Designing a minibinder against a Cytophagales phosphohistidine phosphatase

The target is a phosphohistidine phosphatase from Cytophagales.

Target sequence: MKTLYLMRHAKSSWSFDDLSDEQRPLNERGRTDAPRMGQALAERNIKLDLLLASTAVRSLTTAALVAKELEYQHDKIVVRPDIYHADPMTLLRVVRESPDEAQSVLLVGHNPGITELANLLSPSPLSEEMPTAAIVCLHFQVERWAEADTQNAEFYFFDCPRDSN

Starting binder sequence: MEKEKEKEKEKLIVDIYKLAKELAKKYNVDEEEAYKQLSKGLAFVLETDELDPKEFLKLYFKRFINR

This is the structural model for those sequences.
């Protein structure tokens, strides 16, 4: 069984006009939410074998903050340029290229592609976009990542930052 | 506390040049370009106490290598 965590990067800042989109950092809410979501995964007793991030600062920072809470070594985070604003089929290809020894993969990506992939792989598609820092967990009853597709995906859980107002 | 954070930031600034030499050698890239890329990452590491600055800058440098 292979386990996939699809995560939308945490909330980013729009306050820096001189930065490119790829360079936009997390804002204060994002820097709070990302470690909280890492803690939520840790409380589920998950063990993460592979963490994939895009070249965007907001994806890398989200990944690093989650990695810290899971005690995942930062130098083991894999940076994939093809995750940056990828469509859902590109994201699935990236997942399917994962090493087969990794039983669990976390991919920190971007909307709309991350939501679209989650919907393609879920038997009951989400009715709304994934919020920032939201996580969808999927299982695949396969021995190889290259076999993962829409026909063998099973939805396990959805989680997101809680906002008590 | 504030004095301790200021010392840490000053040490980080000095350490960036040393880190650039290490990464340039590791990845067989130009030292000045490595320094340039790490310097771009400095502002982001200073926005949080949650991440080790050296470890984050190594991760940030992978953006440049994995283009």
């Amino acid at each position: 069984m292979k386990t996939l965590y699809l995560m939308r990067h945490a909330k980013s800042s729009w306050s820096f006009d001189d930065l490119s989109d790829e360079q936009r950092p997390l804002n204060e809410r994002g820097r709070t939410d990302a470690p909280r979501m890492g803690q939520a995964l840790a409380e589920r007793n998950i063990k993460l074998d592979l963490l994939l991030a895009s070249t965007a600062v907001r994806s890398l920072t989200t990944a690093a903050l989650v990695a810290k809470e899971l005690e995942y070594q930062h130098d083991k985070i894999v940076v994939r340029p093809d995750i940056y604003h990828a469509d859902p089929m590109t994201l699935l290809r990236v997942v399917r290229e994962s090493p087969d020894e990794a039983q669990s993969v976390l991919l920190v990506g971007h909307n709309p592609g991350i939501t679209e992939l989650a919907n393609l792989l879920s038997p009951s598609p989400l009715s709304e976009e994934m919020p920032t820092a939201a996580i969808v967990c999927l299982h695949f009853q396969v021995e190889r990542w290259a076999e993962a597709d829409t026909q063998n995906a099973e939805f396990y859980f959805f989680d997101c930052p809680r906002d008590s107002n | 506390m504030e004095k301790e954070k200021e010392k840490e930031k000053e040490k980080l600034i000095v350490d960036i040049y040393k880190l650039a030499k290490e990464l340039a050698k590791k990845y067989n890239v130009d030292e000045e370009e490595a320094y340039k890329q790490l310097s771009k990452g400095l502002a982001f590491v200073l926005e949080t106490d949650e991440l080790d600055p050296k470890e984050f800058l190594k991760l940030y440098f992978k953006r440049f290598i994995n283009r």

Every structure and binding outcome described here is a computed prediction, not a measurement.

The first candidate carries E55K, in helix 3 of the binder. The predicted binding verdict is unfavorable, so the starting design remains the parent sequence. Binder E55 only grazes target H74, and with lysine there the binder cannot be placed on the target with confidence. The charge reversal may be responsible, but so faint a contact does not explain the result.

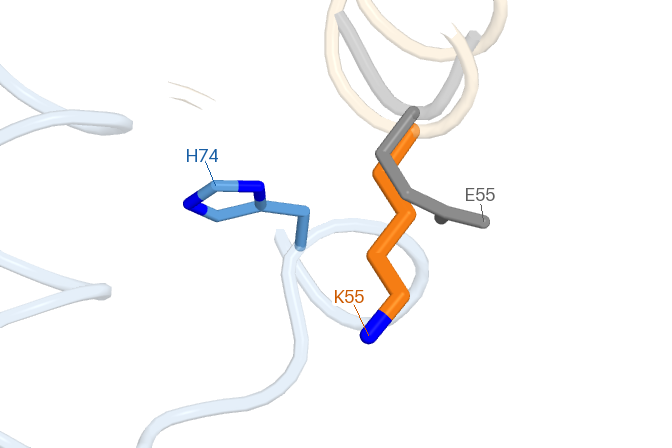
E55K beside target H74, with the old side chain in gray, the new one in orange and the target in blue. Throughout, dashed lines are the polar contacts of just the one model drawn; some don't hold up in repeat predictions, and the text doesn't count them.

Versus the parent sequence, the D15L/R63A candidate is predicted to be a far stronger binder, and both edits are carried forward. Binder position 15, in helix 1, makes no consistent target contact as either residue. In helix 3, binder R63 forms a salt bridge with target E22, hydrogen-bonds to the backbone of target T55, and lies against target T55 and L60. Alanine gives up the polar interactions and keeps the packing. A small side chain may fit this spot better, or leucine may stabilize helix 1, but the two effects cannot be separated.

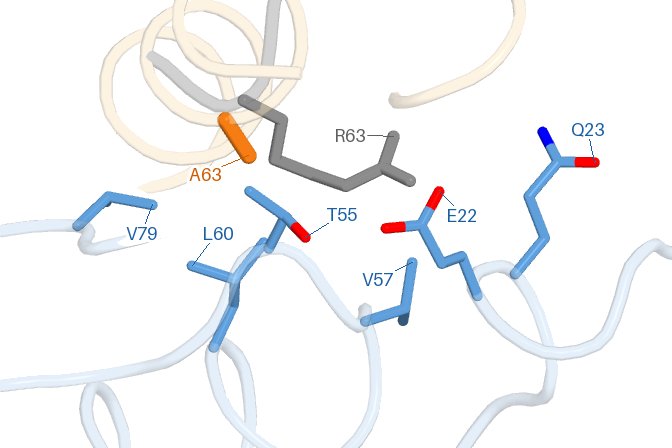
R63A among target E22, T55, L60 and their neighbors.

Engineered into the parent sequence, F44G loosens predicted binding and is dropped. Binder F44, in helix 2, rests on target Q23, P25 and V57, whereas glycine only skims target P25, V57 and T61. Nearby binder residues pick up contacts, but in helix 3 binder K62 loses target I77 and V79, and binder A63 loses target L60. The ring probably helps seat the whole binder, and glycine may also weaken the helix.

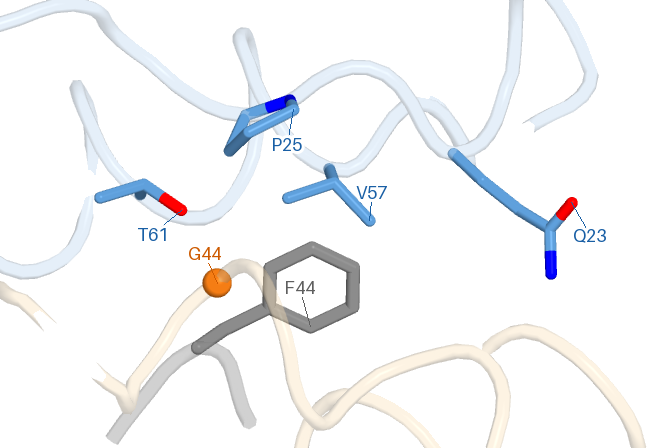
F44G with target Q23, P25, V57 and T61.

Y60F seems to leave predicted affinity intact, and the parent sequence keeps its tyrosine. At this helix 3 position either ring leans on target V57, and elsewhere binder T48 gains contact with target R31. The hydroxyl appears dispensable, as is reasonable for a ring facing a nonpolar valine.

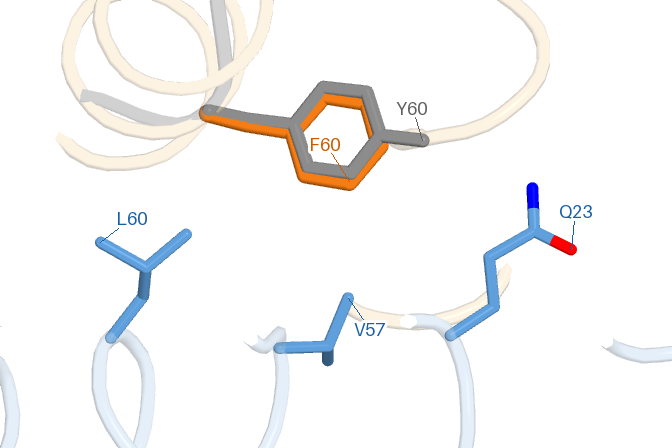
Y60F with target Q23, V57 and L60.

Carrying E47M, the binder is expected to attach more firmly, and this candidate becomes the parent sequence. Binder E47, in helix 2, forms a salt bridge with target R31. Methionine instead settles against target F16 and P25, while its backbone hydrogen-bonds to R31. Binder T48 and F56 gain contacts with target R31 and L60, respectively. Binder L51 leaves target A64, and binder E50 no longer sits near the like charge of target E69. Covering a nonpolar patch plausibly pays more than a salt bridge that must compete with water.

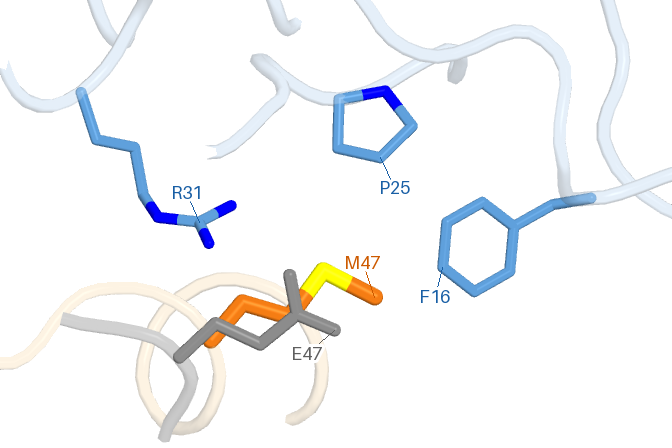
E47M with target F16, P25 and R31.

The complex with the binder bearing F44Y/E50A is predicted to be tighter than with the parent sequence, so both edits are kept. Binder Y44 retains the ring contacts with target P25 and V57 and now hydrogen-bonds to the backbone of target Q23. Binder position 50, in the loop between helices 2 and 3, bonds to target K68 through its backbone, which alanine does too. The new hydrogen bond may help, as may removing an acid from the loop, but neither edit is tested alone.

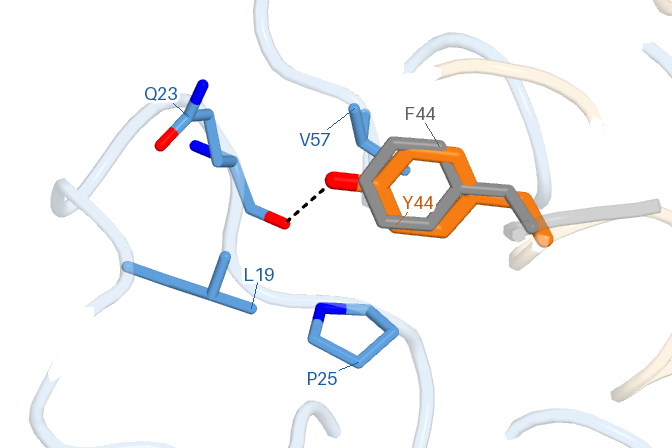
F44Y with target L19, Q23, P25 and V57.

For I13L, the computed binding verdict is neutral, and the edit is not adopted. Neither residue at this helix 1 position keeps up any contact with the target. Little change is expected from exchanging similar hydrophobic side chains away from the interface.

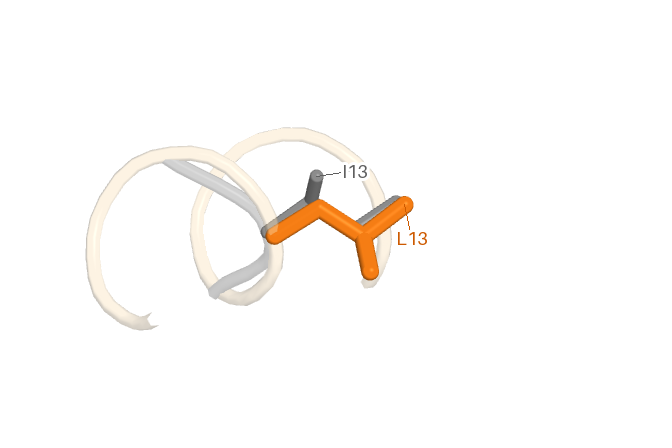
I13L, with no target residue near enough to draw.

Compared with the parent sequence, the T48D candidate is modelled as an about equally good binder, and threonine stays. In the binder's loop, T48 touches target R31 and L65, while aspartate keeps only R31. An acid beside an arginine might suggest a salt bridge, but none appears. Any attraction may simply offset the lost nonpolar contact.

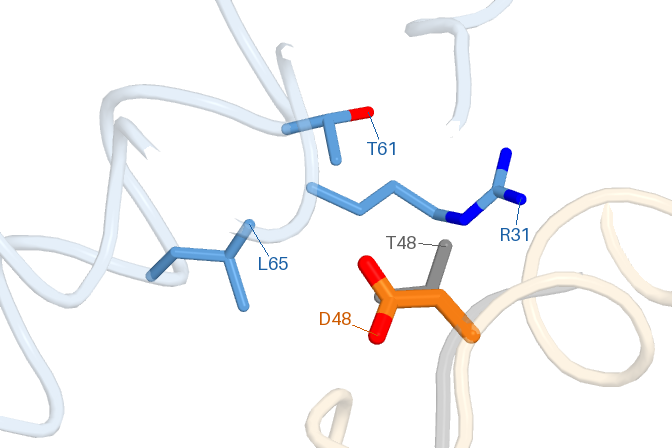
T48D with target R31, T61 and L65.

Built into the parent sequence, A50G/L51N greatly loosens predicted binding and is discarded. Binder G50 preserves the backbone hydrogen bond to target K68. Binder L51, however, nestles against target T61 and L65, and asparagine merely brushes target L65 and K68. Other contacts rearrange, with binder T48 losing target R31 and L65 and binder F56 trading target L60 for H74. A polar amide is probably a poor substitute for leucine here, although glycine may add to the damage by making the loop more flexible.

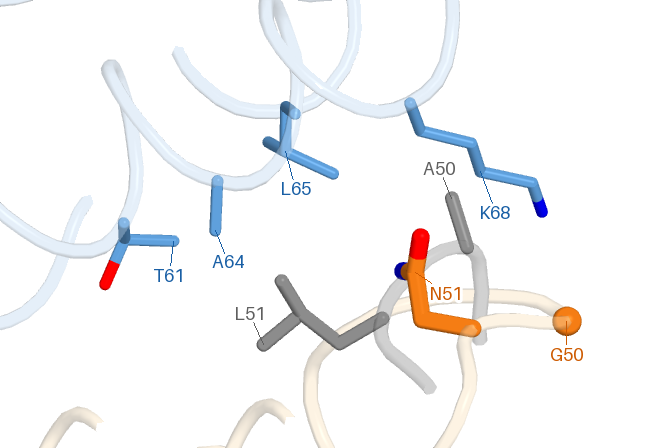
A50G/L51N with target T61, A64, L65 and K68.

L59Y/A63V seems to diminish computed affinity sharply, and the parent sequence stands. In helix 3, binder L59 lies against target L60 and I77, and binder A63 against target T55 and L60. The candidate yields no reliable bound arrangement, so its contacts are unknown. Enlarging two side chains a helical turn apart may crowd the same target leucine, but neither edit can be singled out.

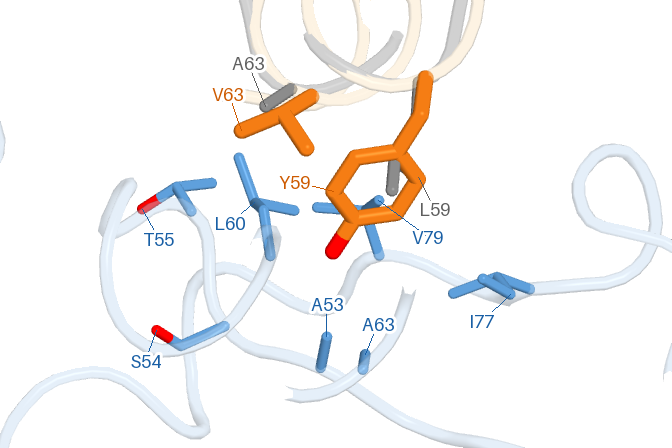
L59Y/A63V laid onto the earlier design's pose, with target T55, L60, I77 and nearby residues.

With T48D/D52E, the binder is expected to attach about as firmly as before, and neither loop edit is kept. Binder D48 again holds target R31 and loses L65. Binder D52 has no lasting target contact, while the longer glutamate reaches target K68 without forming a salt bridge. Since T48D alone is also neutral, this extra contact appears to add little.

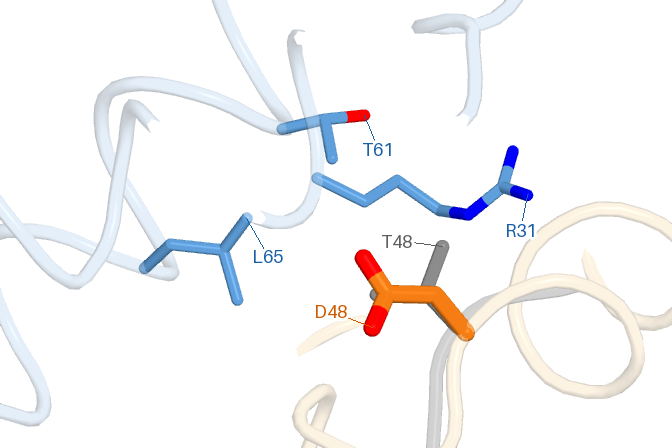
T48D near target R31, T61 and L65.

The complex formed by the binder bearing T48W/N66L is predicted to be looser, so the parent sequence is unchanged. Binder W48 touches target R31 and L65, as threonine does. In helix 3, binder L66 sits against target V79 and P81, which asparagine hardly reaches. The losses lie elsewhere: binder M47 and K62 give up their hydrogen bonds to target R31 and D75, respectively, and binder F56 leaves target A64. Added bulk may be shifting the binder on the surface.

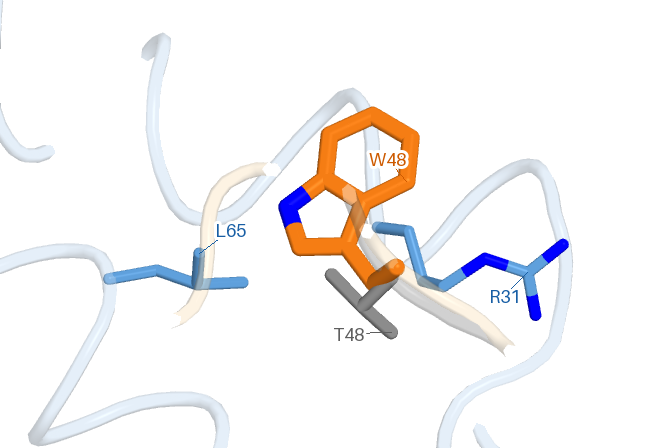
T48W with target R31 and L65.

Looking at T48W alone, the predicted verdict is unfavorable, and the edit is set aside. This time the tryptophan touches target R31 but not L65, and binder F56 again loses target A64. Tryptophan is thus enough to lower predicted binding without N66L, perhaps because its large ring fits poorly at this loop position.

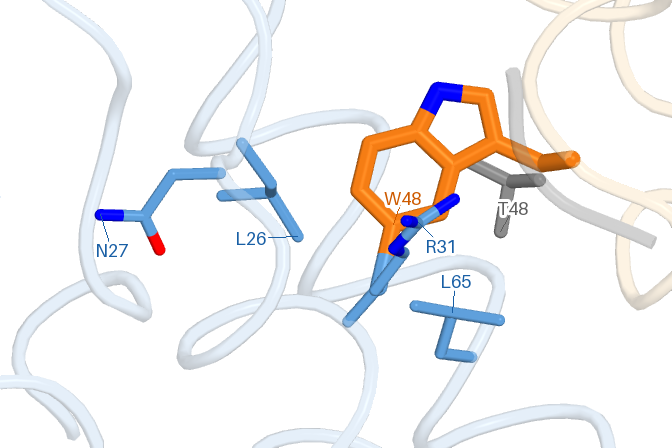
T48W with target L26, N27, R31 and L65.

Against the parent sequence, the T48D/N66S candidate is predicted to bind about equally well and is not carried forward. Binder D48 once more keeps only target R31. Binder S66 meets target P81, replacing asparagine's glancing contact with target V79 and P81. Given the neutral result for T48D alone, position 66 seems to accept either polar residue.

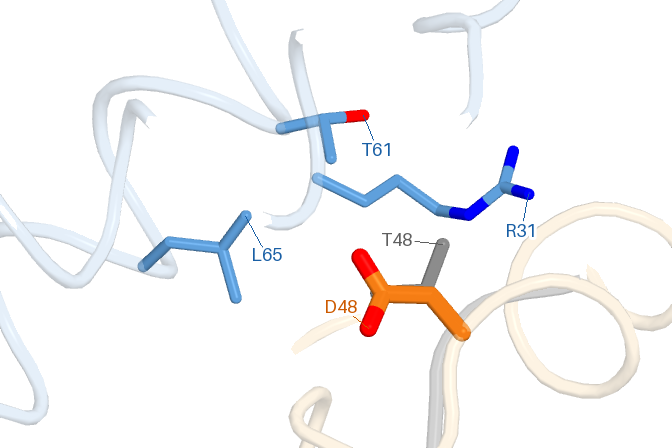
T48D alongside target R31, T61 and L65.

Introduced into the parent sequence, A63I/R67Y loosens modelled binding, and both edits are dropped. Binder I63 touches target T55 and L60, as alanine does. Binder R67, at the C terminus, forms a salt bridge with target E22 and a hydrogen bond to the backbone of target T55, the same polar interactions binder R63 makes in the starting design. Tyrosine rests on T55 but supplies neither. Contacts shift elsewhere too, with binder L51, E55 and F56 losing target T61, H74 and L60, respectively. The lost arginine, the larger branched residue at 63, or both could be responsible.

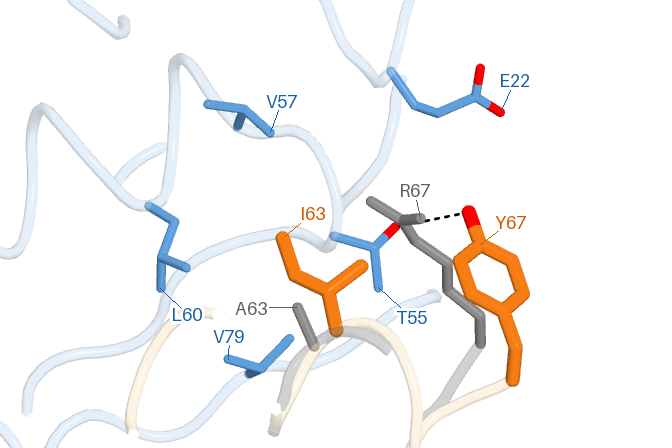
A63I/R67Y with target E22, T55, V57, L60 and V79.

L51M seems to diminish predicted affinity, and leucine is retained. Methionine in the binder's loop reaches the same target residues, T61 and L65, while binder F56 loses target A64. The local contacts do not explain the decline, though the more flexible methionine may support the neighboring packing less well.

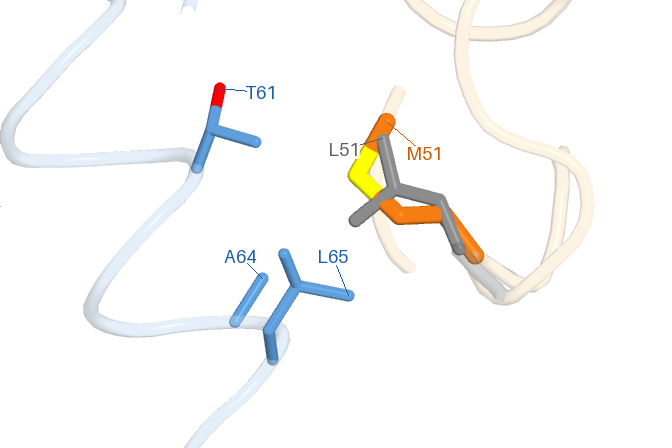
L51M with target T61, A64 and L65.

The best design overall carries D15L/F44Y/E47M/E50A/R63A. It is predicted to bind far better than the starting design, and its interface is modelled with confidence.

Final binder sequence: MEKEKEKEKEKLIVLIYKLAKELAKKYNVDEEEAYKQLSKGLAYVLMTDALDPKEFLKLYFKAFINR

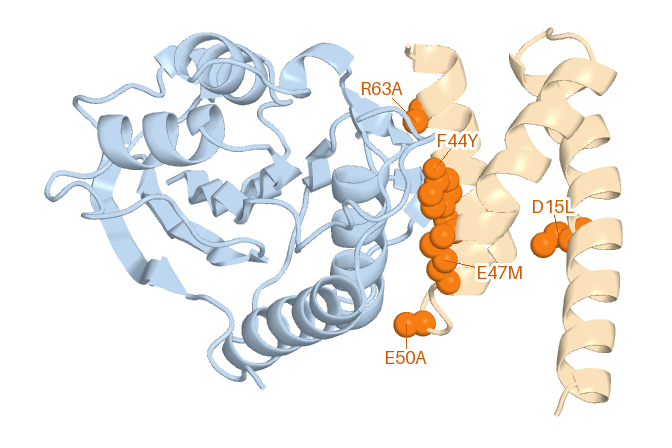
The final complex, with the target in pale blue, the binder in pale orange and the side chains that differ from the start as orange spheres.

Against this target, the predictions favor a largely nonpolar face built from binder helices 2 and 3 and the loop between them. In helix 2, they favor an aromatic ring at 44 over target P25 and V57, with tyrosine also bonding to the backbone of target Q23, and methionine at 47 against target F16 and P25. In the loop, they favor leucine at 51 on target T61 and L65 and a modest side chain at 48, while position 50 holds target K68 through its backbone.

In helix 3, binder F56 and L59 cover the surface around target L60, and either tyrosine or phenylalanine at binder position 60 serves against target V57. The favored design has alanine at 63, binder K62 bonding to the backbone of target D75 and I77, and binder R67 paired with target E22, although none of these three is tested alone. The predictions disfavor glycine at binder position 44, tryptophan at 48, methionine at 51 and lysine at 55. They also disfavor the pair A63I/R67Y and, most strongly, the more polar, flexible loop of A50G/L51N and the added bulk of L59Y/A63V.